Researcher: The target is an AtuA-like ferredoxin-fold domain-containing protein, or perhaps one domain of it. The binder is a 79-residue minibinder.

Target sequence: MGIPVHELAHARAGDKGDTSNIGVFGYDDDSYQILKKELTATHVENELEEIVEGSVTRYDLPQLNGFNFVLEGALAGGVTTSARIDTHGKSLSYALLDIEVDHSYDC
Starting design: PTADEIVELLFSAKSEKEFQKYEDELIEAWEKKNGKKISKQKAEQFAFLVQLAEEFKAEGYSKSIQESLKEELKELANQ

In silico complex, binder last:
Amino acid sequence: MGIPVHELAHARAGDKGDTSNIGVFGYDDDSYQILKKELTATHVENELEEIVEGSVTRYDLPQLNGFNFVLEGALAGGVTTSARIDTHGKSLSYALLDIEVDHSYDC
Amino acid sequence: PTADEIVELLFSAKSEKEFQKYEDELIEAWEKKNGKKISKQKAEQFAFLVQLAEEFKAEGYSKSIQESLKEELKELANQ
Repeated sequence: MGIPVHELAHARAGDKGDTSNIGVFGYDDDSYQILKKELTATHVENELEEIVEGSVTRYDLPQLNGFNFVLEGALAGGVTTSARIDTHGKSLSYALLDIEVDHSYDC
Repeated sequence: PTADEIVELLFSAKSEKEFQKYEDELIEAWEKKNGKKISKQKAEQFAFLVQLAEEFKAEGYSKSIQESLKEELKELANQ
């Protein structure tokens, strides 16, 4: 059973041009360490596969306890995308914040 | 001016135009120092951190958080 990212971090969209950048910033060092281990680019790609048709890349920003997630091909979906996502980058940040990560690792 | 000096000036910027100017100057300084053209990937990382700097200033983030961002930007500029 996981917990949503928003319990560990806040996020903000930096959408500019043809890619979507989502900054994710852990509230403290402990939150950052959990996210560093569990919120991988692959995990994000899998969780958001219905919204992001391209790849996801994660760049670590350790001085900020955070990450820059670059999402290629975001919002390539149909009409349901526009109904659920008001703005390109802002809606992606909310979707990312709802992803669950395993805080208490129970393999 | 050095990349570190440009980063310091960037955190004193007062307009979107000034932030863009310093972003361009950082990229130019990086290319001059490294003797090569910046990759698309690295240029995008600069753009993201510069946009954060503008947003953190506009939203009144603490000085310690802005200093942490300044250090991330300096680290990127020296890679």

How does the starting design sit?

Modeller: Helices 3 and 4 cover a patch of target strands and loops. On helix 3, the binder's F48 lies against the target's N21, G23 and N68, L49 against L61, and L52 against R12 and F25. Around them, K40 pairs with D18, Q41 and Q45 meet Y59, and E55 and E59 both form salt bridges with R12. Y61, in the loop after helix 3, hydrogen-bonds to R12. On helix 4, L69 meets L64, while E72 covers L61, Q63 and L64 and its side chain hydrogen-bonds to the backbone of Q63. These structures are computed, and each effect I report comes from a structure prediction model's scoring of the interface; none of it is measured.

Researcher: The first candidate carries E55->K and E71->R. What happens?

Modeller: E55 holds the target's R12 through a salt bridge, and E71 only grazes Q63. The pair is predicted to destabilize the complex, so the incumbent stays. K55 has little more than a glancing touch on A13. R71 gains a hydrogen bond to Q63, and the binder's Q51 gains one to D15, but neither makes up the difference. Probably the positive lysine is repelled by positive R12.

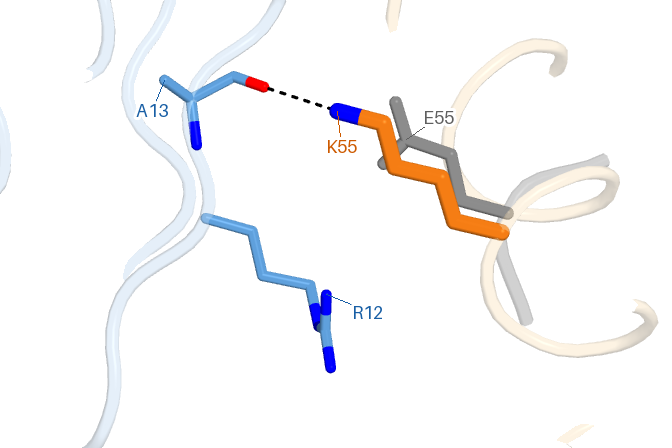
E55->K near the target's R12 and A13, with the old side chain gray, the new one orange and target residues blue. In every panel, a dashed line is a polar contact in that particular model; only those that persist from model to model count as bonds in the text.

Researcher: Next, K40->G, Q45->L and F48->K, all on helix 3.

Modeller: Those residues supply the salt bridge to D18, the contact with Y59, and the packing on N21, G23 and N68. Together the substitutions are expected to reduce affinity greatly, and the incumbent is kept. The model no longer places the binder reliably, so there are no new contacts to read. One likely factor is the charged lysine replacing an aromatic ring at 48, though the three changes can't be separated.

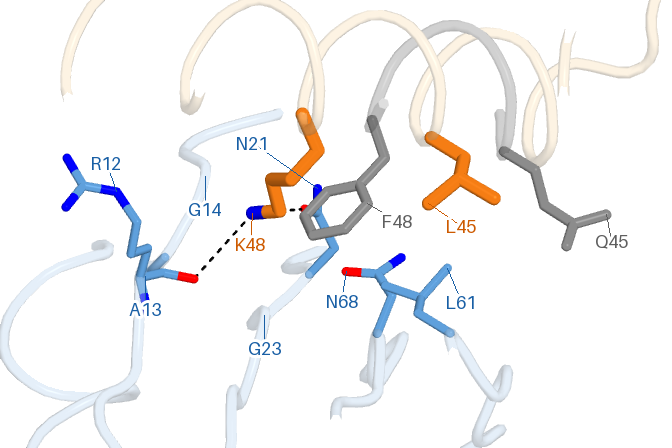
F48->K and Q45->L, with the target's R12, A13, G14, N21, G23, L61 and N68.

Researcher: What about helix 4, with E71->D and E72->L?

Modeller: E71 makes slight contact with Q63, while E72 touches L61, Q63 and L64 and bonds to the Q63 backbone. This candidate is predicted to destabilize the complex; the incumbent holds. Its docking is too uncertain to yield contacts. Leucine is similar in size to glutamate but can't form a side-chain hydrogen bond, which may be part of the cost.

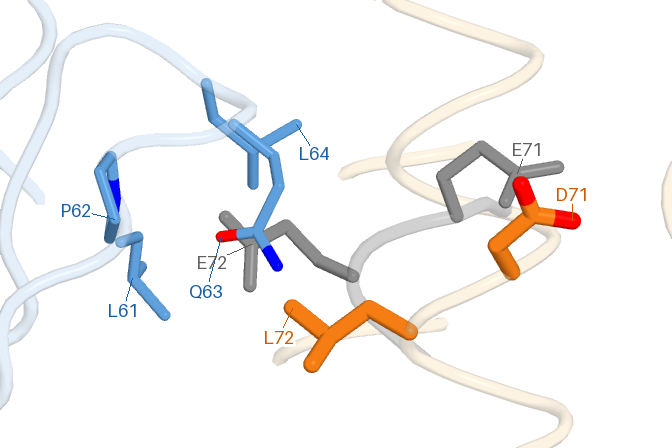
E72->L and E71->D, with the target's L61, P62, Q63 and L64.

Researcher: Then keep an acid at 72 but shorten it: E72->D, together with E75->F.

Modeller: E72's contacts are as before, and E75 brushes Q63. Affinity is expected to fall, and the incumbent remains. D72 still reaches L61 and Q63, but loses L64 and the backbone hydrogen bond; F75 finds no lasting partner on the target. Aspartate's shorter side chain plausibly explains the lost reach.

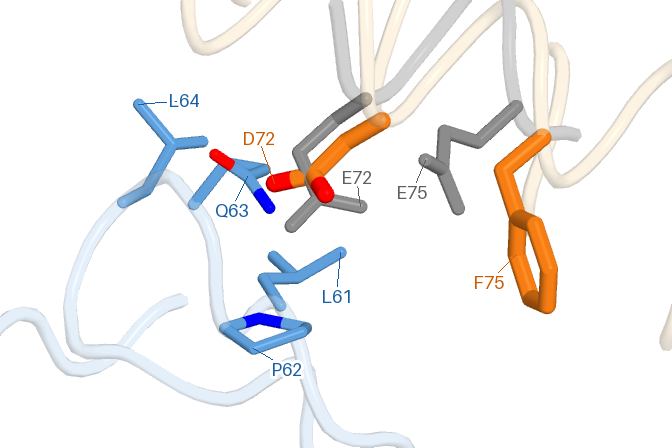
E72->D and E75->F, with the target's L61, P62, Q63 and L64.

Researcher: Now L49->K, L52->I and F56->N.

Modeller: L49 covers the target's L61, L52 sits on R12 and F25, and F56 lightly touches R12 and L64. The trio is predicted to destabilize the complex severely, leaving the incumbent in place. No trustworthy binding position emerges. Putting a charge at 49, against greasy L61, is a likely contributor, but the blame can't be divided.

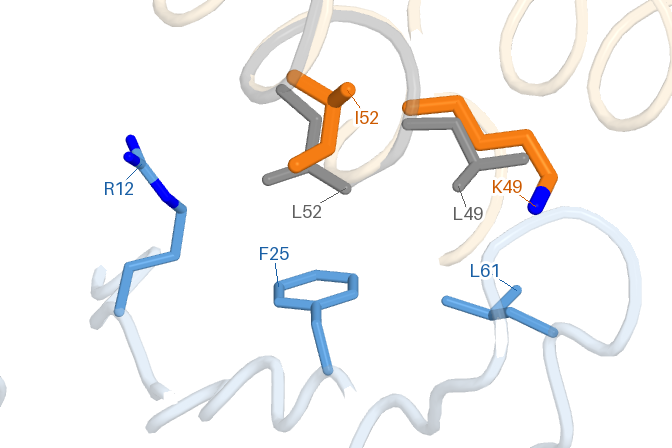
L52->I and L49->K laid onto the earlier design's pose, with the target's R12, F25 and L61.

Researcher: And S68->V with E72->S?

Modeller: S68 rests on Q63, next to E72's larger set of contacts. A large loss of affinity is expected, and the incumbent stands. Again the model can't settle on a pose. Serine is probably too short to replace what E72 does, though S68->V may also matter.

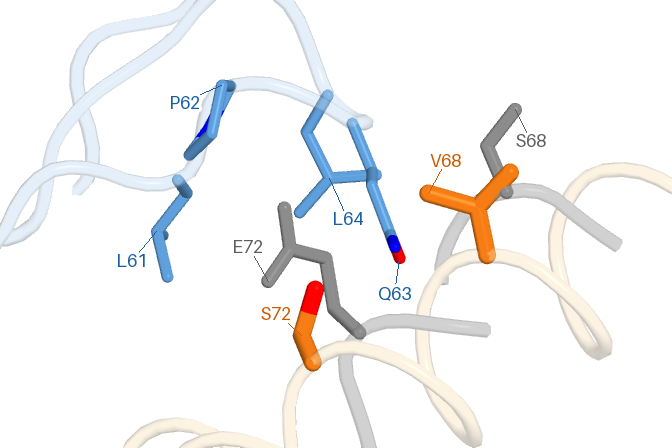
E72->S and S68->V, with the target's L61, P62, Q63 and L64.

Researcher: Go the other way in size at 72: E72->W, with L49->V.

Modeller: L49 touches L61, and E72 has its usual contacts and backbone bond. The predicted stability is essentially unchanged, so the incumbent isn't replaced. V49 loses its hold on the target, and W72 meets L61, L64 and N68 without the hydrogen bond. F48 also picks up R12, A13 and I22. Tryptophan's broad aromatic surface may offset what is lost.

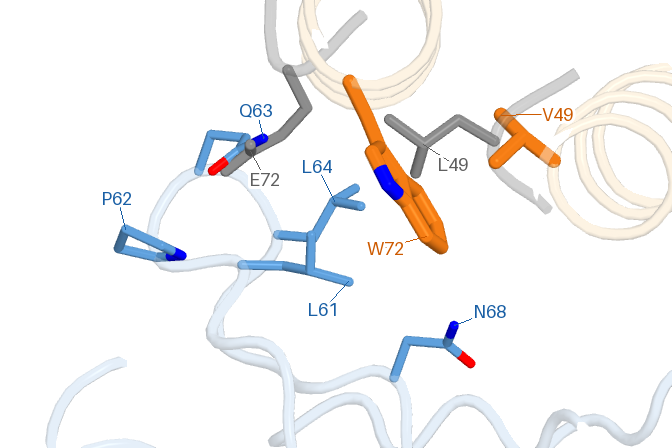
E72->W and L49->V, with the target's L61, P62, Q63, L64 and N68.

Researcher: Next come F48->S, F56->Y and Y61->D.

Modeller: F48 fills the space by N21, G23 and N68, F56 skims R12 and L64, and Y61 hydrogen-bonds to R12. The candidate is predicted to destabilize the complex, and the incumbent carries on. The binder shifts. S48 keeps N21 and bonds to N68, and Y56 gains H10, R12 and F25, but D61 touches nothing steadily and E55 loses its salt bridge to R12. Small, polar serine probably can't replace phenylalanine's packing.

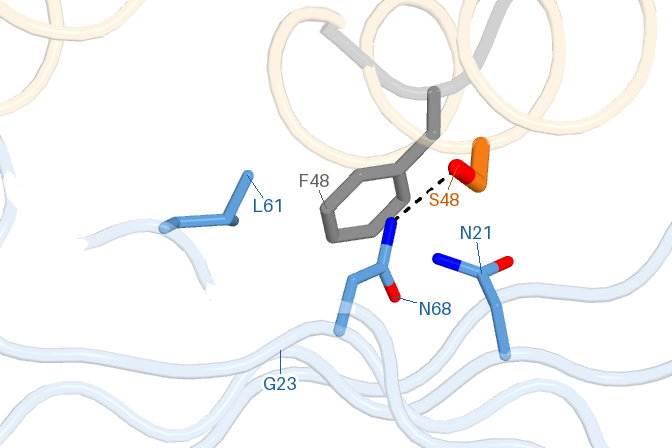
F48->S, with the target's N21, G23, L61 and N68.

Researcher: Consider Q20->Y on helix 2, F56->M and E72->N.

Modeller: Q20 and F56 have only light contacts, with K16 and with R12 and L64; E72 is the main contributor. Affinity is expected to drop sharply, and the incumbent is retained. With no dependable pose, the contacts can't say why. Asparagine is polar like glutamate but shorter, which may hurt at 72.

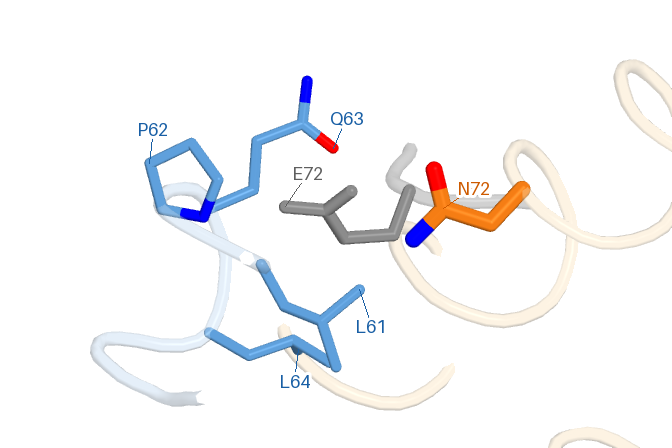
E72->N, with the target's L61, P62, Q63 and L64.

Researcher: A conservative pair: E44->D and L69->I.

Modeller: E44 places a negative charge near the target's negative D18, and L69 packs against L64. The complex is predicted to be about as stable as before, so the incumbent stays. D44 still faces D18, I69 still meets L64, and S68 now touches L64 too. Both substitutions preserve the chemistry, which fits the flat result.

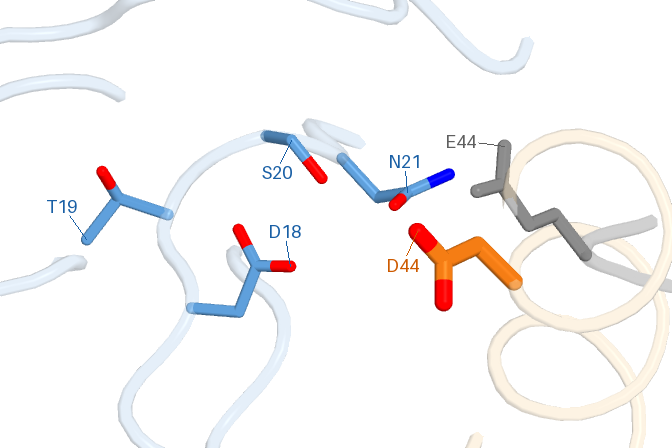
E44->D, with the target's D18, T19, S20 and N21.

Researcher: Now Q41->A, Q45->N and E72->Q.

Modeller: Q41 hydrogen-bonds to Y59, Q45 packs on it, and E72 holds L61, Q63 and L64. This set is predicted to stabilize the complex, and all three substitutions carry forward in a new incumbent. A41 rests on Y59, N45 touches Y59 and bonds to N68, and Q72 keeps every contact E72 had, including the backbone bond. The backbone of K42 now bonds to Y59, F48 reaches F25, and E71 packs on Q63, although L52 lets go of F25. N45's added hydrogen bond may help, but credit belongs to the set.

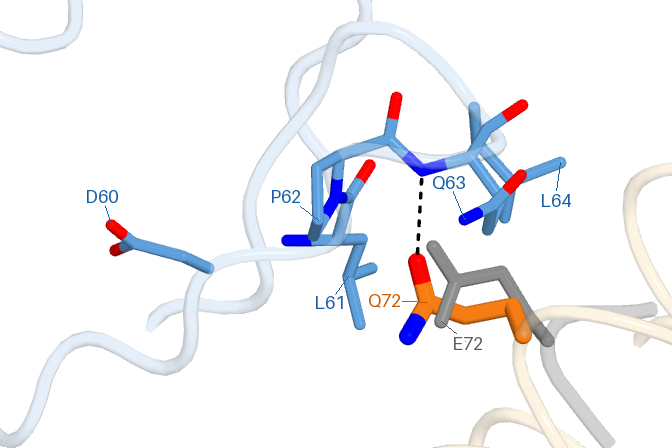
E72->Q, with the target's D60, L61, P62, Q63 and L64.

Researcher: On that background, try A41->K, E44->D and L52->E.

Modeller: A41 lies on Y59, E44 now touches T19 and V70, and L52 covers R12. The combination is expected to reduce affinity greatly, so the incumbent is unchanged. Yet K41 bonds to T57, D44 bonds to T19, and E52 forms a salt bridge with R12; the only listed loss is Y61's bond to R12. These contacts don't explain the drop. New polar bonds evidently don't guarantee a better prediction.

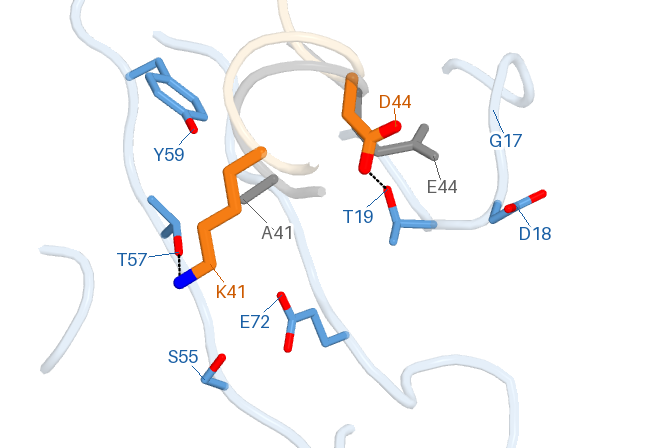
A41->K and E44->D, with the target's G17, D18, T19, S55, T57, Y59 and E72.

Researcher: What do K42->A and L52->D do?

Modeller: K42 bonds to Y59 through its backbone, and L52 packs on R12. Together they are predicted to destabilize the complex strongly; the incumbent survives. The pose is too unsure to interpret. A short, charged aspartate probably can't supply leucine's greasy contact, but K42->A isn't cleared.

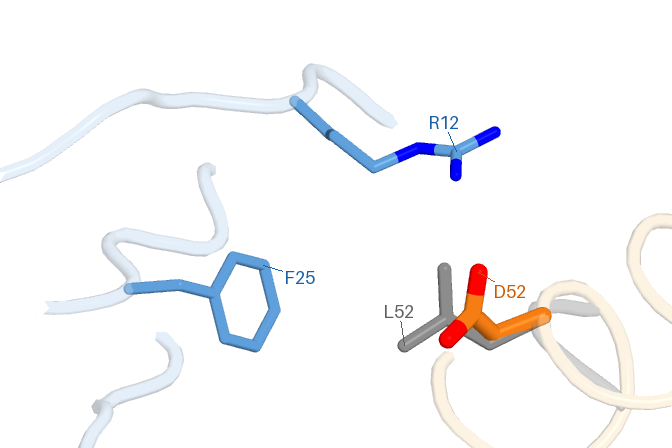
L52->D laid onto the earlier design's pose, with the target's R12 and F25.

Researcher: Then a larger greasy residue there: L52->F, with E59->G and E75->A.

Modeller: L52 sits on R12, while E59 and E75 make only faint contact, with R12 and with P62 and Q63. Affinity is expected to fall steeply, and the incumbent keeps its place. F52 actually touches more, namely R12, F25 and L64, and N45 packs on N68, but G59 and A75 reach nothing steadily. Glycine tends to loosen helices, which may contribute.

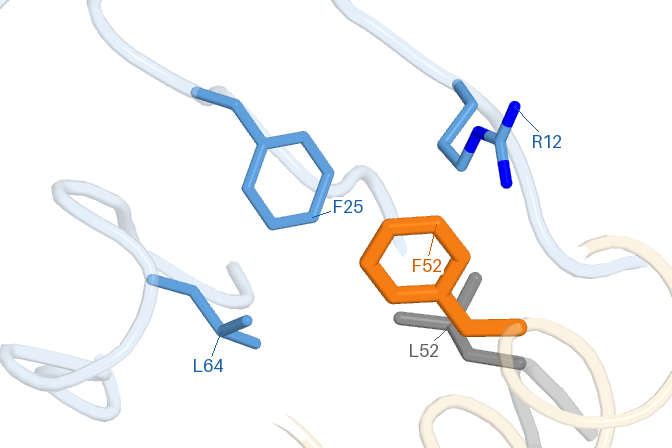
L52->F, with the target's R12, F25 and L64.

Researcher: Next, E44->H and A47->D.

Modeller: E44 packs on T19 and V70, and A47 just meets K16. No real change in stability is predicted, and the incumbent remains. H44 touches K16 and T19, D47 has no lasting contact, F48 loses G14 and N21, and Y61 loses its bond to R12. The contacts don't show what balances those losses.

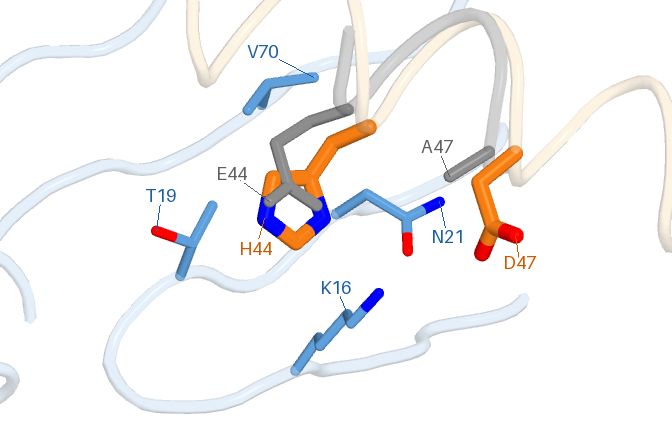
E44->H and A47->D, with the target's K16, T19, N21 and V70.

Researcher: Now E44->A with E71->M.

Modeller: E44 touches T19 and V70, and E71 packs on Q63. The pair is expected to enhance affinity, and both substitutions join the incumbent. A44 rests on V70, M71 stays on Q63, and A41 gains V70, while F48 drops G14 and Y61 loses R12. Removing a negative charge near D18 may help, though M71 could be equally responsible.

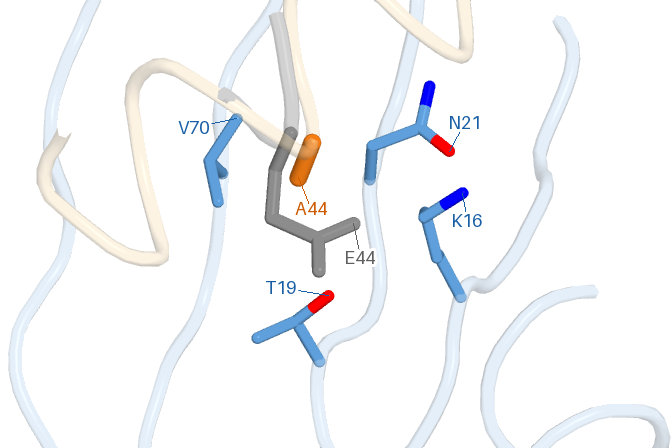
E44->A, with the target's K16, T19, N21 and V70.

Researcher: And A41->E with F48->I?

Modeller: A41 lies on Y59 and V70, and F48 on R12, G23, F25 and N68. A severe destabilization is predicted, and the incumbent stays. The binder has no reliable placement. Isoleucine is greasy but lacks the aromatic ring, a plausible weakness, while the new charge at 41 may also be to blame.

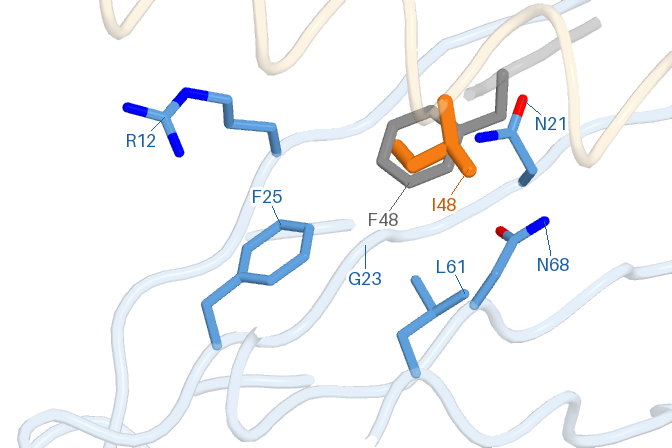
F48->I, with the target's R12, N21, G23, F25, L61 and N68.

Researcher: Try A44->Y and S68->L.

Modeller: A44 touches V70, and S68 skims Q63 and L64. The candidate is expected to reduce affinity, and the incumbent holds. Y44 still meets V70, and L68 gains nothing over serine. E59 and Y61 recover bonds to R12, but A41 loses V70 and A47 loses K16. Tyrosine's bulk may crowd its neighbors.

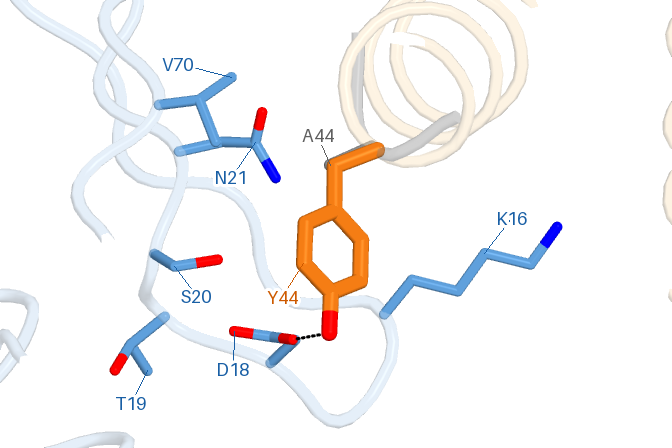
A44->Y, with the target's K16, D18, T19, S20, N21 and V70.

Researcher: How about K42->R and S68->R?

Modeller: K42's backbone bonds to Y59, and S68 has only its light contact with Q63 and L64. The pair is predicted to stabilize the complex, so both are carried forward. R42 keeps the backbone bond, and R68 touches the same residues just as lightly. The contacts don't explain the gain.

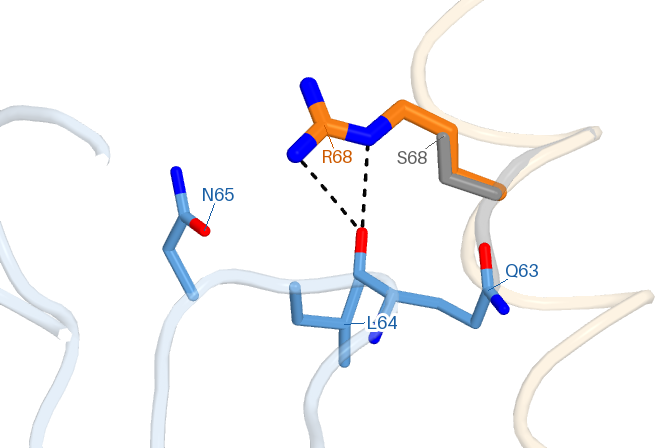
S68->R, with the target's Q63, L64 and N65.

Researcher: Where does that leave the design?

Modeller: That incumbent is the overall best, and it is predicted to be far more stable in complex than the start. It carries Q41->A, K42->R, E44->A, Q45->N, S68->R, E71->M and E72->Q.

Final design: PTADEIVELLFSAKSEKEFQKYEDELIEAWEKKNGKKISKARAANFAFLVQLAEEFKAEGYSKSIQERLKMQLKELANQ

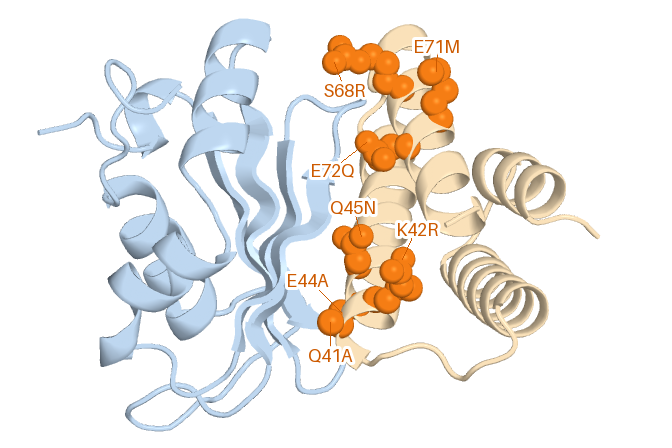
The whole final complex, with the target pale blue, the binder pale orange and the side chains that differ from the start as orange spheres.

Researcher: So what does this target want from a binder?

Modeller: The predictions favor a greasy center on helix 3. Position 48 wants phenylalanine against N21, G23, F25 and N68; lysine, serine and isoleucine all came in weaker candidates. Position 52 favors leucine on R12, since isoleucine, phenylalanine and both acids all came with large losses, even where E52 gained a salt bridge. At 49, leucine covers L61; valine was tolerated beside W72, while lysine came with a large loss.

Around that center, small residues suit 41 and 44, near Y59 and V70. Charge at 41 and tyrosine at 44 are best avoided. Asparagine at 45 meets both Y59 and N68. An acid at 55 suits R12, and lysine there is a poor choice.

On helix 4, position 72 wants a side chain long enough to cover L61, Q63 and L64 and able to bond to the Q63 backbone. Glutamine does this; leucine, aspartate, serine and asparagine all came in weaker candidates, and tryptophan merely held even. Methionine at 71 and arginine at 42 and 68 are favored more tentatively. Every candidate combined substitutions, so these are leanings about positions, not isolated effects, and whether the design really binds is unknown.